# Covering Tryptophans Among Lysines: A Binder for the Vsr Endonuclease

How can one small protein cover greasy aromatic rings and also satisfy the positive charges around them? The target, the very short patch repair endonuclease (Vsr) from Gammaproteobacteria, poses that problem. Its site sets tryptophans and a phenylalanine beside lysines and arginines, with a few acids close by. Vsr nicks DNA next to T:G mismatches.

Every structure and every binding effect described here is calculated, not measured, and whether any of these designs really binds is unknown.

Target sequence: MTDVHNTATRSRNMAAIKGKDSKPEMIVRRSLHKAGFRYRLHAAELPGKPDLVFPKYKAVIFIQGCFWHQHQCSMFHWPKSRTEWWVKKISANRSYDEAVQDKLRELGWRVLLVWECALKGKARYSSEQWLDLVTLWLREGNSFNELPPS

The binder is an 88-residue minibinder built of six short helices. Helices 4 and 5 supply much of its contact surface.

Starting binder sequence: DPYDALKERLEGMSQDELRDLLDNPDAQRRFFRRFIEENDVDEDQYQIILMDLISLLFELTGGDDEEFESFNWEFEDIDAVIDFLIED

Here is the predicted structure of the unmutated complex.
């Protein structure tokens, strides 16, 4: 019944929930590995620590959560409680993302964004569809692309 | 409007019930599953509903701006949290 149990306890309890491994990043990693692609994870030496790094293709892939990165899709709406706080917090993520992408391209890296909604939810690609699109992009793609396309 | 329904549901709860919901994962799962089913919540909105649920719980239990802002909103694995909340 003291303040010591408020924020720290609430964070710990909500954040400690564990479940099945359904993370979009794991879906992409397992599928690409099974398809024969080899990559480095979260290379610390690169701007933004891309989720997947493919030196053979001079390419990086970011697996982006649609909520936290303000993707224009059905998985993003501003929370209605404390909206101004959310705008500040999420807009900072967007600005950071854009700067990271620019730096990587200046260094000669090709960049692909794979949005959460391409992999989950109502508008998702089938497993075959997104894998074909990603592998085609790795082999022949331009400097920057995203799935689904903007 | 799912937000209005969520707020109304929570405002009807006692302080003890609200604090149990904030601290108890089984209570969170029961509440969340019932809420999304009763309000026909689109799966694409589950994460937004969760963010509003937590925000409203802080507000209704007397949390201040420091408590709200210090909460770990980024979670280690938000997808795992959502899967736990909707699991049968």
């Amino acid at each position: 019944m003291t303040d010591v149990h408020n924020t720290a306890t609430r964070s710990r309890n909500m954040a400690a929930i564990k479940g099945k491994d359904s993370k979009p990043e794991m879906i992409v990693r397992r599928s690409l590995h099974k398809a024969g692609f080899r990559y480095r994870l979260h290379a610390a030496e690169l701007p933004g620590k891309p989720d997947l790094v493919f030196p053979k293709y001079k390419a990086v892939i970011f697996i982006q959560g649609c909520f936290w990165h303000q993707h224009q899709c059905s998985m993003f709406h501003w929370p209605k409680s404390r909206t101004e706080w959310w705008v500040k917090k999420i807009s900072a993520n967007r600005s950071y993302d854009e700067a990271v992408q620019d730096k990587l391209r200046e260094l000669g890296w090709r960049v692909l964004l794979v949005w959460e909604c391409a992999l989950k939810g109502k508008a998702r690609y089938s497993s075959e569809q997104w894998l074909d699109l990603v592998t085609l992009w790795l082999r022949e793609g331009n400097s920057f692309n995203e799935l689904p396309p903007s | 409007d799912p937000y209005d329904a969520l707020k109304e549901r929570l405002e009807g709860m006692s302080q003890d019930e609200l604090r149990d919901l904030l601290d108890n994962p089984d209570a969170q799962r029961r509440f969340f599953r019932r809420f999304i089913e009763e309000n026909d919540v689109d799966e694409d909105q589950y994460q937004i509903i969760l963010m509003d649920l937590i925000s409203l719980l802080f507000e209704l239990t007397g949390g201040d701006d420091e408590e709200f802002e210090s909460f770990n909103w980024e979670f280690e694995d938000i997808d795992a949290v959502i899967d736990f909340l909707i699991e049968d």

This design is the first incumbent. Each mutant is compared with the incumbent of its moment and replaces it only if predicted to bind better.

## The His77 strip and the Lys122 loop

What does p.Ile48Val/p.Asn72Val/p.Asp79Ser do? In helix 4, the binder's Ile48 packs on target Phe67, Phe76 and His77. Asn72, in helix 5, uses only its backbone, hydrogen-bonding target Ser11. Asp79, in helix 6, forms a salt bridge with target Lys120 but sits near Glu116, a like charge.

Prediction: this mutant is predicted to strengthen binding. Val48 now packs on His77 and Pro79, Val72 on Trp68, Trp85 and Trp86, and Ser79 hydrogen-bonds Lys120. Nonpolar Val72 against tryptophans is a plausible help, but the whole pose shifts and the three changes share the credit. All three are carried forward.

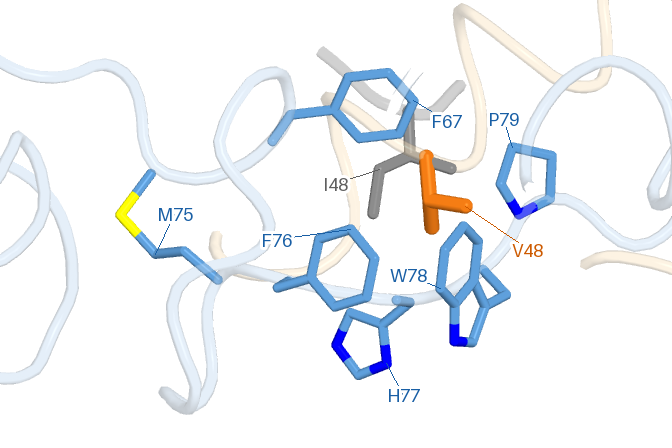
Close-up of p.Ile48Val, with the old side chain gray, the new one orange and target residues, including Phe67, His77 and Pro79, blue. Only one of the repeated predictions is pictured each time, with dashes for its possible hydrogen bonds; the discussion ignores those that don't recur across predictions.

Does one extra carbon matter beside Lys122? The next mutant is p.Asp44Glu/p.Glu67Asp/p.Ser79Ala. Asp44, in helix 4, hydrogen-bonds target Ser74 and the backbone of Lys122, and packs on both and on Met75. Glu67, in helix 5, packs on target His5, near the like charge of Asp3. Ser79 hydrogen-bonds Lys120.

Prediction: binding is predicted to weaken, and the incumbent stays. Glu44 keeps Ser74 and the packing but loses the Lys122 backbone bond. Asp67 holds no steady contact, and Ala79 only grazes Glu116 and Lys120. Alanine's side chain cannot hydrogen-bond, which may be part of the loss.

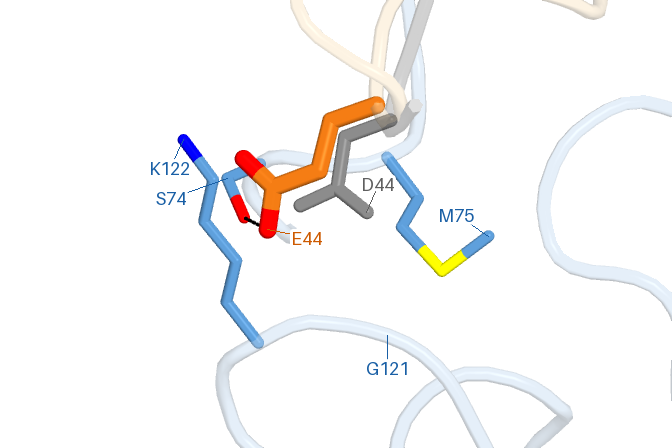
Close-up of p.Asp44Glu with target Ser74, Met75, Gly121 and Lys122.

## The Arg82 and Trp85 face

How much freedom is there around Arg82? Consider p.Asp65Glu/p.Glu69Lys/p.Ala80Val. In helix 5, Asp65 forms a salt bridge with target Arg82 and Glu69 packs on target Trp85. Ala80, in helix 6, merely skirts target Asp21.

Prediction: binding is predicted to stay about the same, so the incumbent remains. Glu65 keeps the salt bridge, Lys69 lies only at the edge of Trp85, and Val80 packs on Lys18 and Lys23. The preserved negative charge opposite Arg82 probably helps to hold the balance.

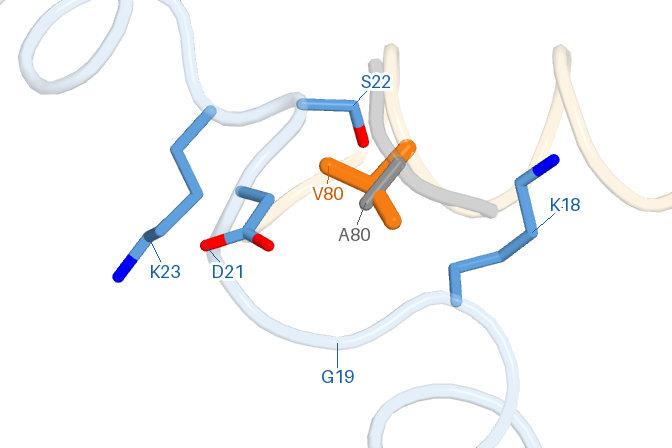
Close-up of p.Ala80Val with target Lys18, Gly19, Asp21, Ser22 and Lys23.

What if the aromatic ring on this face is cut away? The mutant is p.Glu59Tyr/p.Phe68Ala/p.Ser70Ala. Glu59, in helix 4, hydrogen-bonds target Ser81 and packs on Arg82. Phe68, in helix 5, packs on target Arg82, Trp85 and Trp86. Ser70 has only a marginal contact with target Thr7.

Prediction: the mutant is predicted to weaken binding, and the incumbent is kept. Tyr59 and Ala70 have no steady target contact, and Ala68 just brushes Arg82. Alanine is probably too small to cover the two tryptophans, though the loss of Glu59's contacts may matter too.

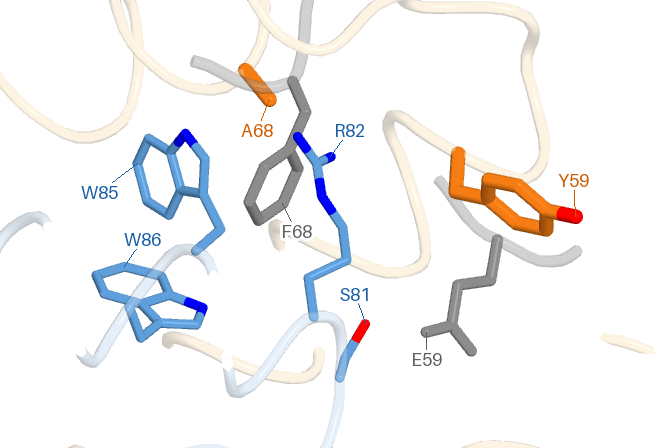
Close-up of p.Phe68Ala and p.Glu59Tyr with target Ser81, Arg82, Trp85 and Trp86.

Can the charges along helix 4 be rearranged? In p.Gln47Asp/p.Asp52Arg/p.Ile78Val, Gln47 starts out hydrogen-bonded to target Glu116. Asp52 packs on target Pro79, and its side chain hydrogen-bonds the backbone of Lys80 and Ser81. Ile78, in the loop before helix 6, packs on target Phe67 and Trp68.

Prediction: binding is predicted to weaken by a large margin, leaving the incumbent in place. Asp47 now faces Glu116, and Arg52 lies near Lys80 while bonding the backbone of Trp78. Val78 keeps only Trp68. Repulsion between like charges at both helix 4 positions is a likely cause.

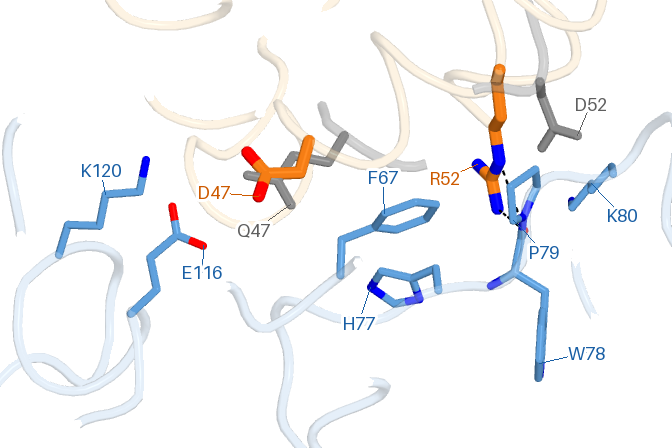
Close-up of p.Asp52Arg and p.Gln47Asp with target Phe67, Trp78, Pro79, Lys80, Glu116 and Lys120.

## The rim: Arg10, Lys120 and the neighboring loops

Do extra contacts with Arg10 help? Try p.Leu22Glu/p.Phe71Tyr/p.Asp83Glu. Leu22, in helix 2, packs on target His5. Phe71, in helix 5, has no steady target contact. Asp83, in helix 6, hydrogen-bonds target Ser22 and forms a salt bridge with Lys120.

Prediction: no real change in binding is predicted, and the incumbent holds. Glu22 packs on Arg10 and forms a salt bridge with it, Tyr71 also packs on Arg10, and Glu83 keeps both of its partners. Aspartate and glutamate carry the same charge, which may be why position 83 accepts either.

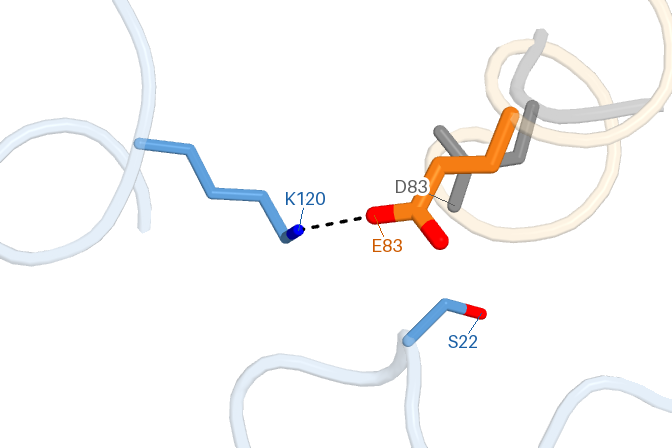
Close-up of p.Asp83Glu with target Ser22 and Lys120.

What happens when two greasy residues shrink or turn polar? The mutant is p.Tyr46Arg/p.Phe58Ile/p.Ile78Ser. Tyr46, in helix 4, touches nothing steadily. Phe58, in the same helix, packs on target His5, and Ile78 packs on target Phe67 and Trp68.

Prediction: binding is predicted to remain level, so the incumbent stands. Arg46 and Ile58 make no steady contact, and Ser78 moves to Lys18. Elsewhere, Gln47 gains packing on Phe67 and Met51 on Trp68. This new nonpolar cover may compensate for what Ile78 gives up.

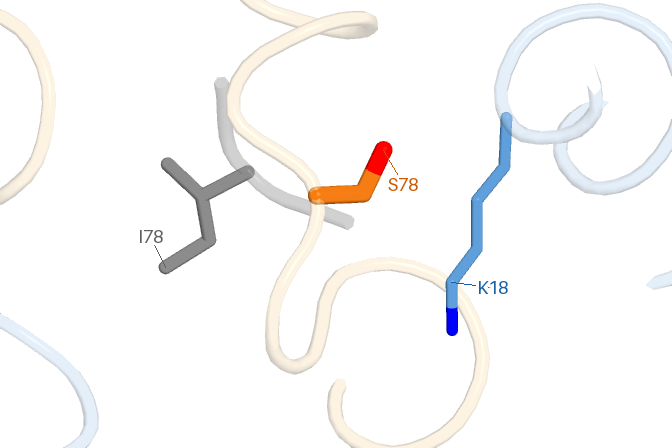
Close-up of p.Ile78Ser with target Lys18, the old binder laid onto the new pose.

Is Glu43 needed at the Lys122 loop? The question comes with p.Tyr3Lys/p.Glu43Ser/p.Phe84His. Tyr3, in helix 1, packs on target Lys80 and Ser81. Glu43, in helix 4, packs on target Gly121 and Lys122, hydrogen-bonds the backbone of Lys122 and forms a salt bridge with Arg124. Phe84, in helix 6, packs on target Ile17.

Prediction: the mutant is predicted to bind about as well as the incumbent, which is retained. Lys3 packs on Lys80 and hydrogen-bonds the backbone of Trp78, Ser43 scarcely reaches Lys122, and His84 still packs on Ile17. The pose shifts, and a new salt bridge from the binder's Asp4 to Lys80 may offset the lost charge pairing.

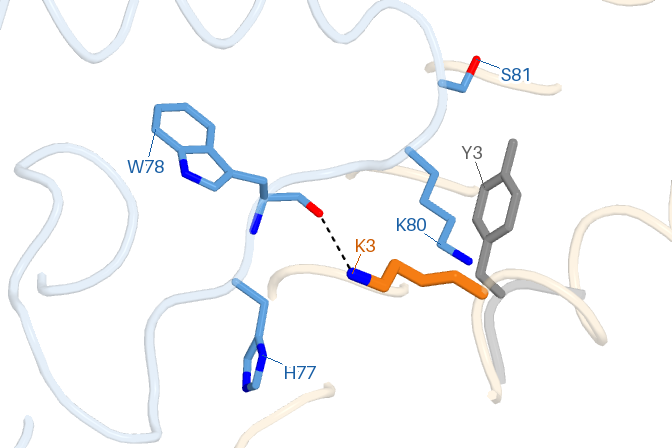
Close-up of p.Tyr3Lys with target His77, Trp78, Lys80 and Ser81.

Can three glutamates be replaced together? In p.Glu59Asp/p.Glu74Gln/p.Glu76Pro, Glu59 begins with its Ser81 hydrogen bond and Arg82 packing. Glu74, in helix 5, packs on target Ser11 and uses its backbone to hydrogen-bond Lys18. Glu76, in the following loop, makes a backbone hydrogen bond to target Trp68.

Prediction: predicted binding is essentially unchanged, and the incumbent continues. Asp59 keeps Ser81 and forms a salt bridge with Arg82. Gln74 has no steady contact, and Pro76 only skims Trp68. Keeping an acid at position 59 may soften the other losses.

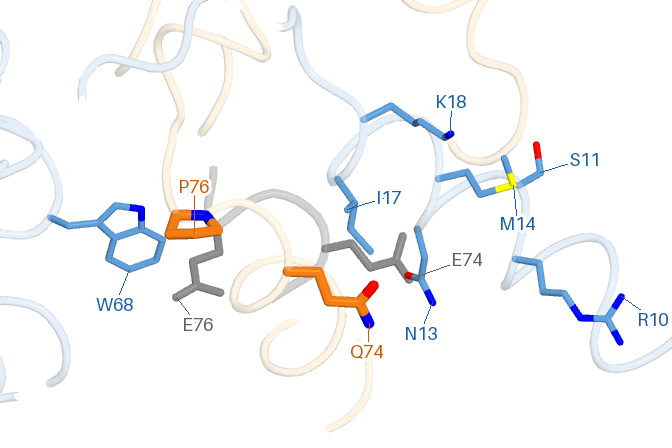
Close-up of p.Glu74Gln and p.Glu76Pro with target Ser11, Met14, Lys18 and Trp68.

## Back to the tryptophans

Will a polar side chain do where Phe68 sits? The mutant is p.Glu59Trp/p.Phe68Gln/p.Asp77Lys. Glu59 and Phe68 have the partners already described. Asp77, in the loop before helix 6, packs on target Lys23 and forms a salt bridge with it, but lies near the like charge of Asp21.

Prediction: a large weakening of binding is predicted, and the incumbent is unchanged. Trp59 finds no steady contact. Gln68 packs on and hydrogen-bonds Arg82 but loses Trp85 and Trp86, and Lys77 only grazes Lys20, Ser22 and Glu25. Polar glutamine is probably poor cover for tryptophan, though the other changes may contribute.

Does isoleucine suit position 48 in the new setting? It returns in p.Asp42Glu/p.Val48Ile/p.Asp65Met. Asp42, just before helix 4, packs on target Lys122 and forms a salt bridge with it. Val48 packs on His77 and Pro79, and Asp65 forms its salt bridge with Arg82.

Prediction: this mutant is predicted to weaken binding, so the incumbent persists. Glu42 keeps the salt bridge but not the packing. Ile48 packs on Phe76 and His77, and Met65 packs on Arg82 and Trp85. Uncharged methionine cannot form a salt bridge with Arg82, a likely cost.

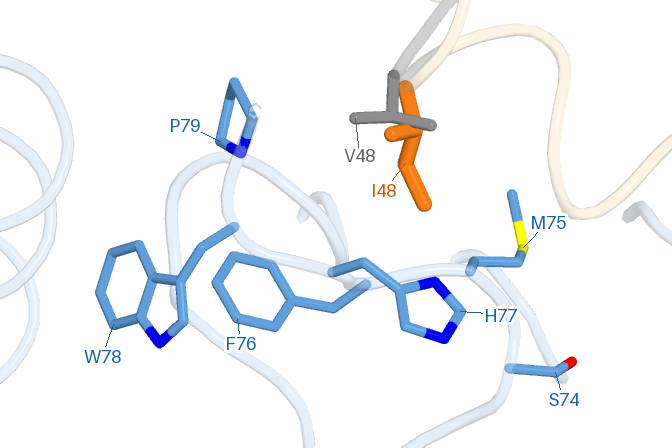
Close-up of p.Val48Ile with target Ser74, Met75, Phe76, His77, Trp78 and Pro79.

What do the outer positions of helices 5 and 6 require? Take p.Glu67Gln/p.Phe71Gln/p.Phe84Leu. Glu67 packs on target His5 near Asp3, Phe71 has no steady contact, and Phe84 packs on target Ile17.

Prediction: binding is predicted to hold steady, as does the incumbent. Gln67 still packs on His5, Leu84 still packs on Ile17, and Gln71 gains packing on Arg10. Retained packing at positions 67 and 84 may explain the small effect.

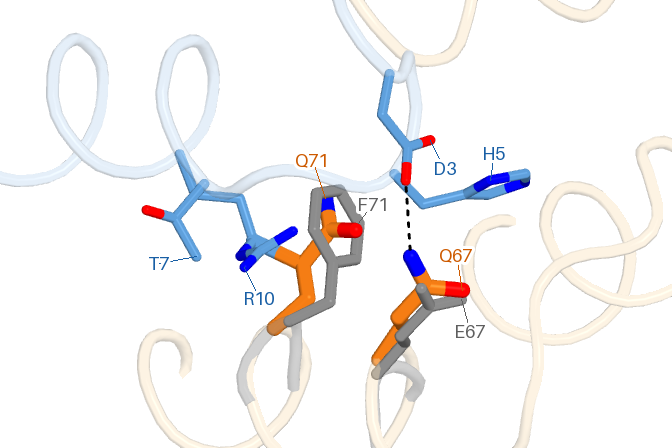
Close-up of p.Glu67Gln and p.Phe71Gln with target Asp3, His5, Thr7 and Arg10.

Does glutamine at position 68 fare differently in other company? The test is p.Arg19Tyr/p.Thr61His/p.Phe68Gln. Arg19, in helix 2, packs on target Val4. Thr61, at the end of helix 4, hydrogen-bonds target His5, and Phe68 covers Arg82, Trp85 and Trp86.

Prediction: binding is again predicted to weaken greatly, and the incumbent survives. Tyr19 barely meets Asn6 and Arg10, His61 hydrogen-bonds Thr2, and Gln68 once more keeps Arg82 but not the tryptophans. The repeated loss of aromatic cover makes position 68 a suspect, not a proven cause.

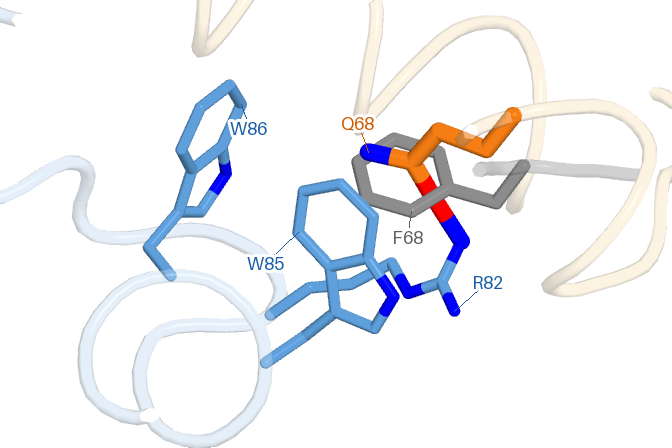
Close-up of p.Phe68Gln, made alongside p.Arg19Tyr and p.Thr61His, with target Arg82, Trp85 and Trp86.

## The Pro79 to Ser81 turn and its surroundings

Can the acid at position 52 be longer? Look at p.Asp52Glu/p.Glu74Ile/p.Ala80Ser. Asp52 packs on Pro79 and hydrogen-bonds the backbone of Lys80 and Ser81. Glu74 packs on Ser11 and makes its backbone bond to Lys18, while Ala80 lies at the fringe of Asp21.

Prediction: no clear difference in binding is predicted, and the incumbent stays. Glu52 keeps those bonds, adds one to Ser81 and packs across all three residues. Ile74 packs on Ser11 and Met14, and Ser80 hydrogen-bonds the backbone of Lys20. Glutamate's negative charge probably suits Lys80 as aspartate's does.

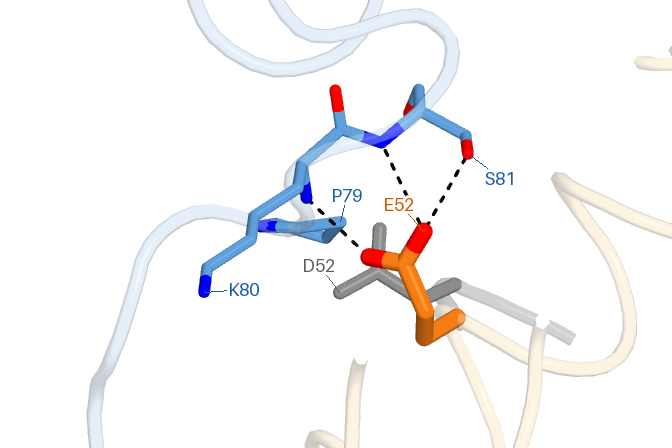
Close-up of p.Asp52Glu with target Pro79, Lys80 and Ser81.

Would a hydroxyl improve position 48? The mutant is p.Val48Thr/p.Gly62Ser/p.Glu69Leu. Val48 packs on His77 and Pro79, Gly62, in the loop after helix 4, is only marginally near target His5, and Glu69 packs on Trp85.

Prediction: binding is predicted to weaken, and the incumbent is not replaced. Yet Thr48 keeps its packing and adds a hydrogen bond to the backbone of His77, and Leu69 still packs on Trp85. Ser62 has no steady contact. These contacts do not explain the loss.

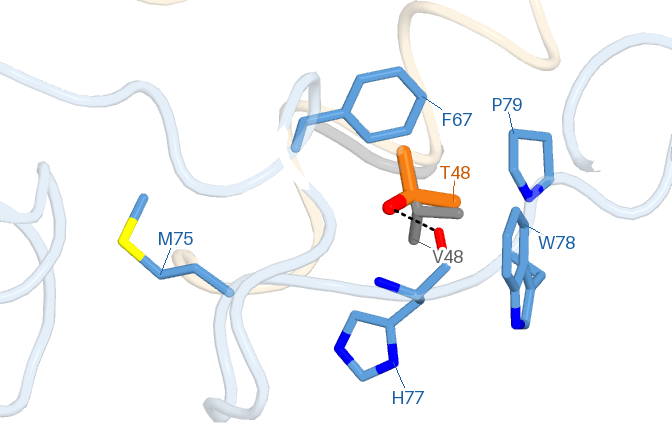
Close-up of p.Val48Thr with target Phe67, Met75, His77, Trp78 and Pro79.

Are two acids at the rim worth keeping? Here the mutant is p.Asp23Asn/p.Phe58Ile/p.Asp77Asn. Asp23, in helix 2, packs on target Arg10 and forms a salt bridge with it. Phe58 packs on His5, and Asp77 pairs with Lys23 near Asp21.

Prediction: binding is predicted to be about equal, and the incumbent keeps its place. Asn23 barely meets Arg10, Ile58 barely meets Arg82, and Asn77 skirts Lys18 and Ser22. Neutral Asn77 gives up an attraction and a repulsion together, which may roughly cancel.

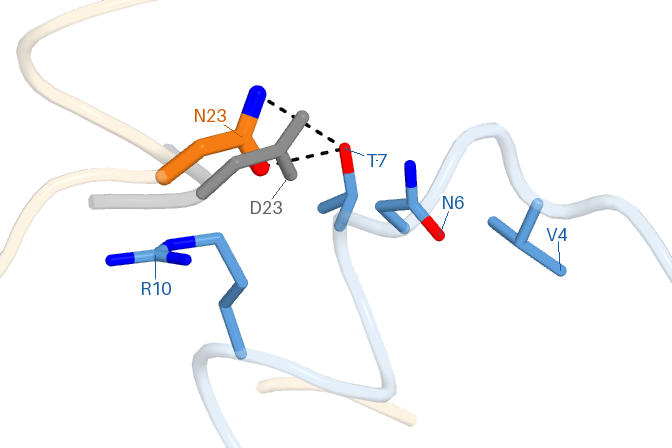
Close-up of p.Asp23Asn with target Val4, Asn6, Thr7 and Arg10.

Can helix 4 take a proline? The mutant is p.Leu56Pro/p.Glu67Tyr/p.Asp77Ile. Leu56, well inside helix 4, packs on target Ser81. Glu67 packs on His5, and Asp77 forms its salt bridge with Lys23.

Prediction: binding is predicted to weaken severely, so the incumbent stays. The model gives no trustworthy placement for this mutant, so no new contacts can be read. Proline disrupts the hydrogen bonding of a helix backbone, a likely reason, though the other two changes are not cleared.

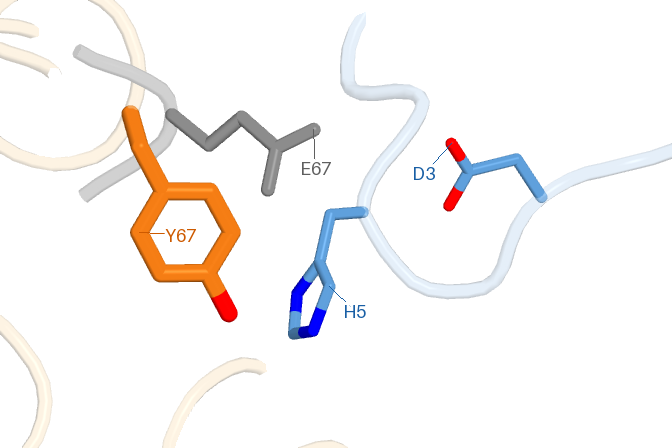
Close-up of p.Glu67Tyr with target Asp3 and His5, the mutant laid onto the earlier design's pose.

## The Lys120 corner and the aromatic face

What if an acid is added to helix 6 while the nearby loop loses one? This is p.Gln45Ser/p.Asp77Asn/p.Ile82Asp. Gln45, in helix 4, packs on target His77. Asp77 has its mixed surroundings of Lys23 and Asp21, and Ile82, in helix 6, has no steady target contact.

Prediction: the mutant is predicted to strengthen binding. Asp82 forms a salt bridge with Lys120, Ser45 makes no steady contact, and Asn77 only brushes Trp68. The new opposite-charge pair is a reasonable explanation, but the pose also shifts, bringing Gln47 and Val48 onto Phe67. All three changes are carried forward together.

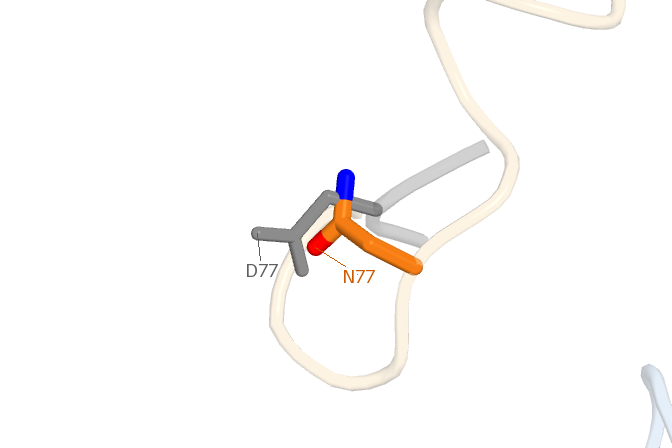
Close-up of p.Asp77Asn, the old binder laid onto the new pose, with no target residue near enough to be drawn.

Would a larger ring cover the tryptophans better? The mutant is p.Glu43Thr/p.Phe68Trp/p.Phe75Ile. Glu43 holds Gly121, Lys122 and Arg124, while Phe68 packs on Arg82, Trp85 and Trp86. Phe75, near the end of helix 5, makes a backbone hydrogen bond to target Trp68.

Prediction: binding is predicted to weaken, and the incumbent remains. The binder's Trp68 packs on the same three residues as Phe68 did, Ile75 packs on the target's Trp68, and Thr43 hardly touches Lys122. The pose shifts, and the contacts do not show which change is responsible.

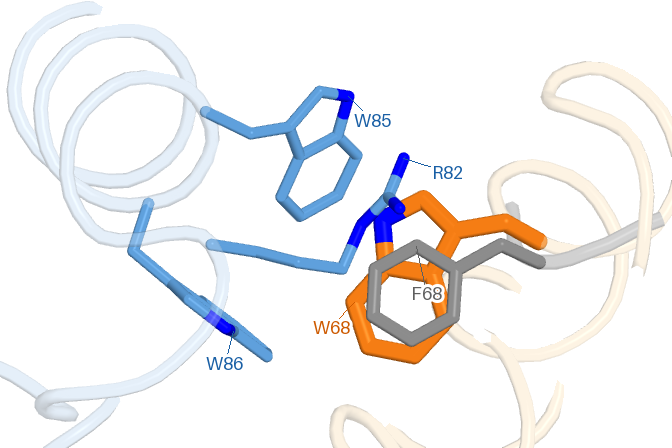
Close-up of p.Phe68Trp with target Arg82, Trp85 and Trp86, the old binder laid onto the new pose.

## The assembled interface

The best design overall is the incumbent carrying Ser45, Val48, Val72, Asn77, Ser79 and Asp82. Its binding is predicted to be far stronger than that of the starting design.

Final binder sequence: DPYDALKERLEGMSQDELRDLLDNPDAQRRFFRRFIEENDVDEDSYQVILMDLISLLFELTGGDDEEFESFVWEFENISAVDDFLIED

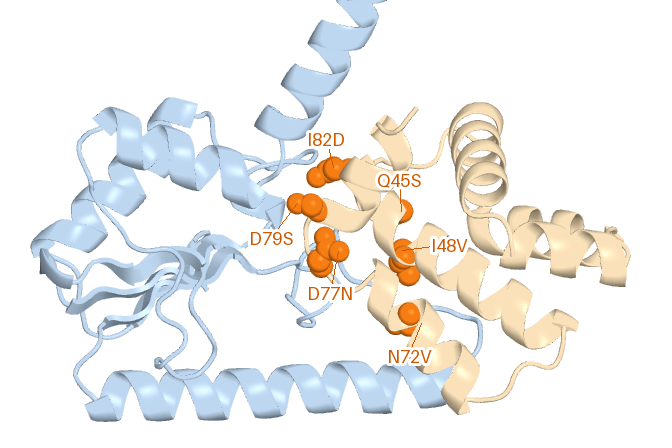
The whole final complex, target pale blue and binder pale orange, with side chains that differ from the start as orange spheres.

## What this target wants from a binder

The predictions favor an aromatic, nonpolar center. Phe68 lies over Arg82, Trp85 and Trp86, and every mutant that replaces it, with alanine, glutamine or tryptophan, is predicted to be weaker, always alongside other changes. Val72 adds nonpolar cover for the tryptophans. Val48 looks preferable to isoleucine or threonine, though no mutant isolates it.

Around that center, the predictions favor acids facing the target's basic residues. Position 52 accepts aspartate or glutamate beside Lys80, but arginine there appears in a much weaker mutant. Position 65 likewise tolerates either acid opposite Arg82, while methionine appears in a weaker one. Asp44 is best left alone at Ser74 and Lys122, and Asp82 is a promising partner for Lys120. At position 47, neutral glutamine looks safer than an acid near Glu116.

Not every contact earns its keep. Serine at position 43 costs nothing overall in its mutant, and varied side chains at positions 71, 74, 80 and 84 leave predicted binding level. Asn77 appears in one neutral mutant and one stronger one. What to avoid is clearer in kind than in proof: like charges facing each other, polar side chains over the tryptophans, and proline inside helix 4.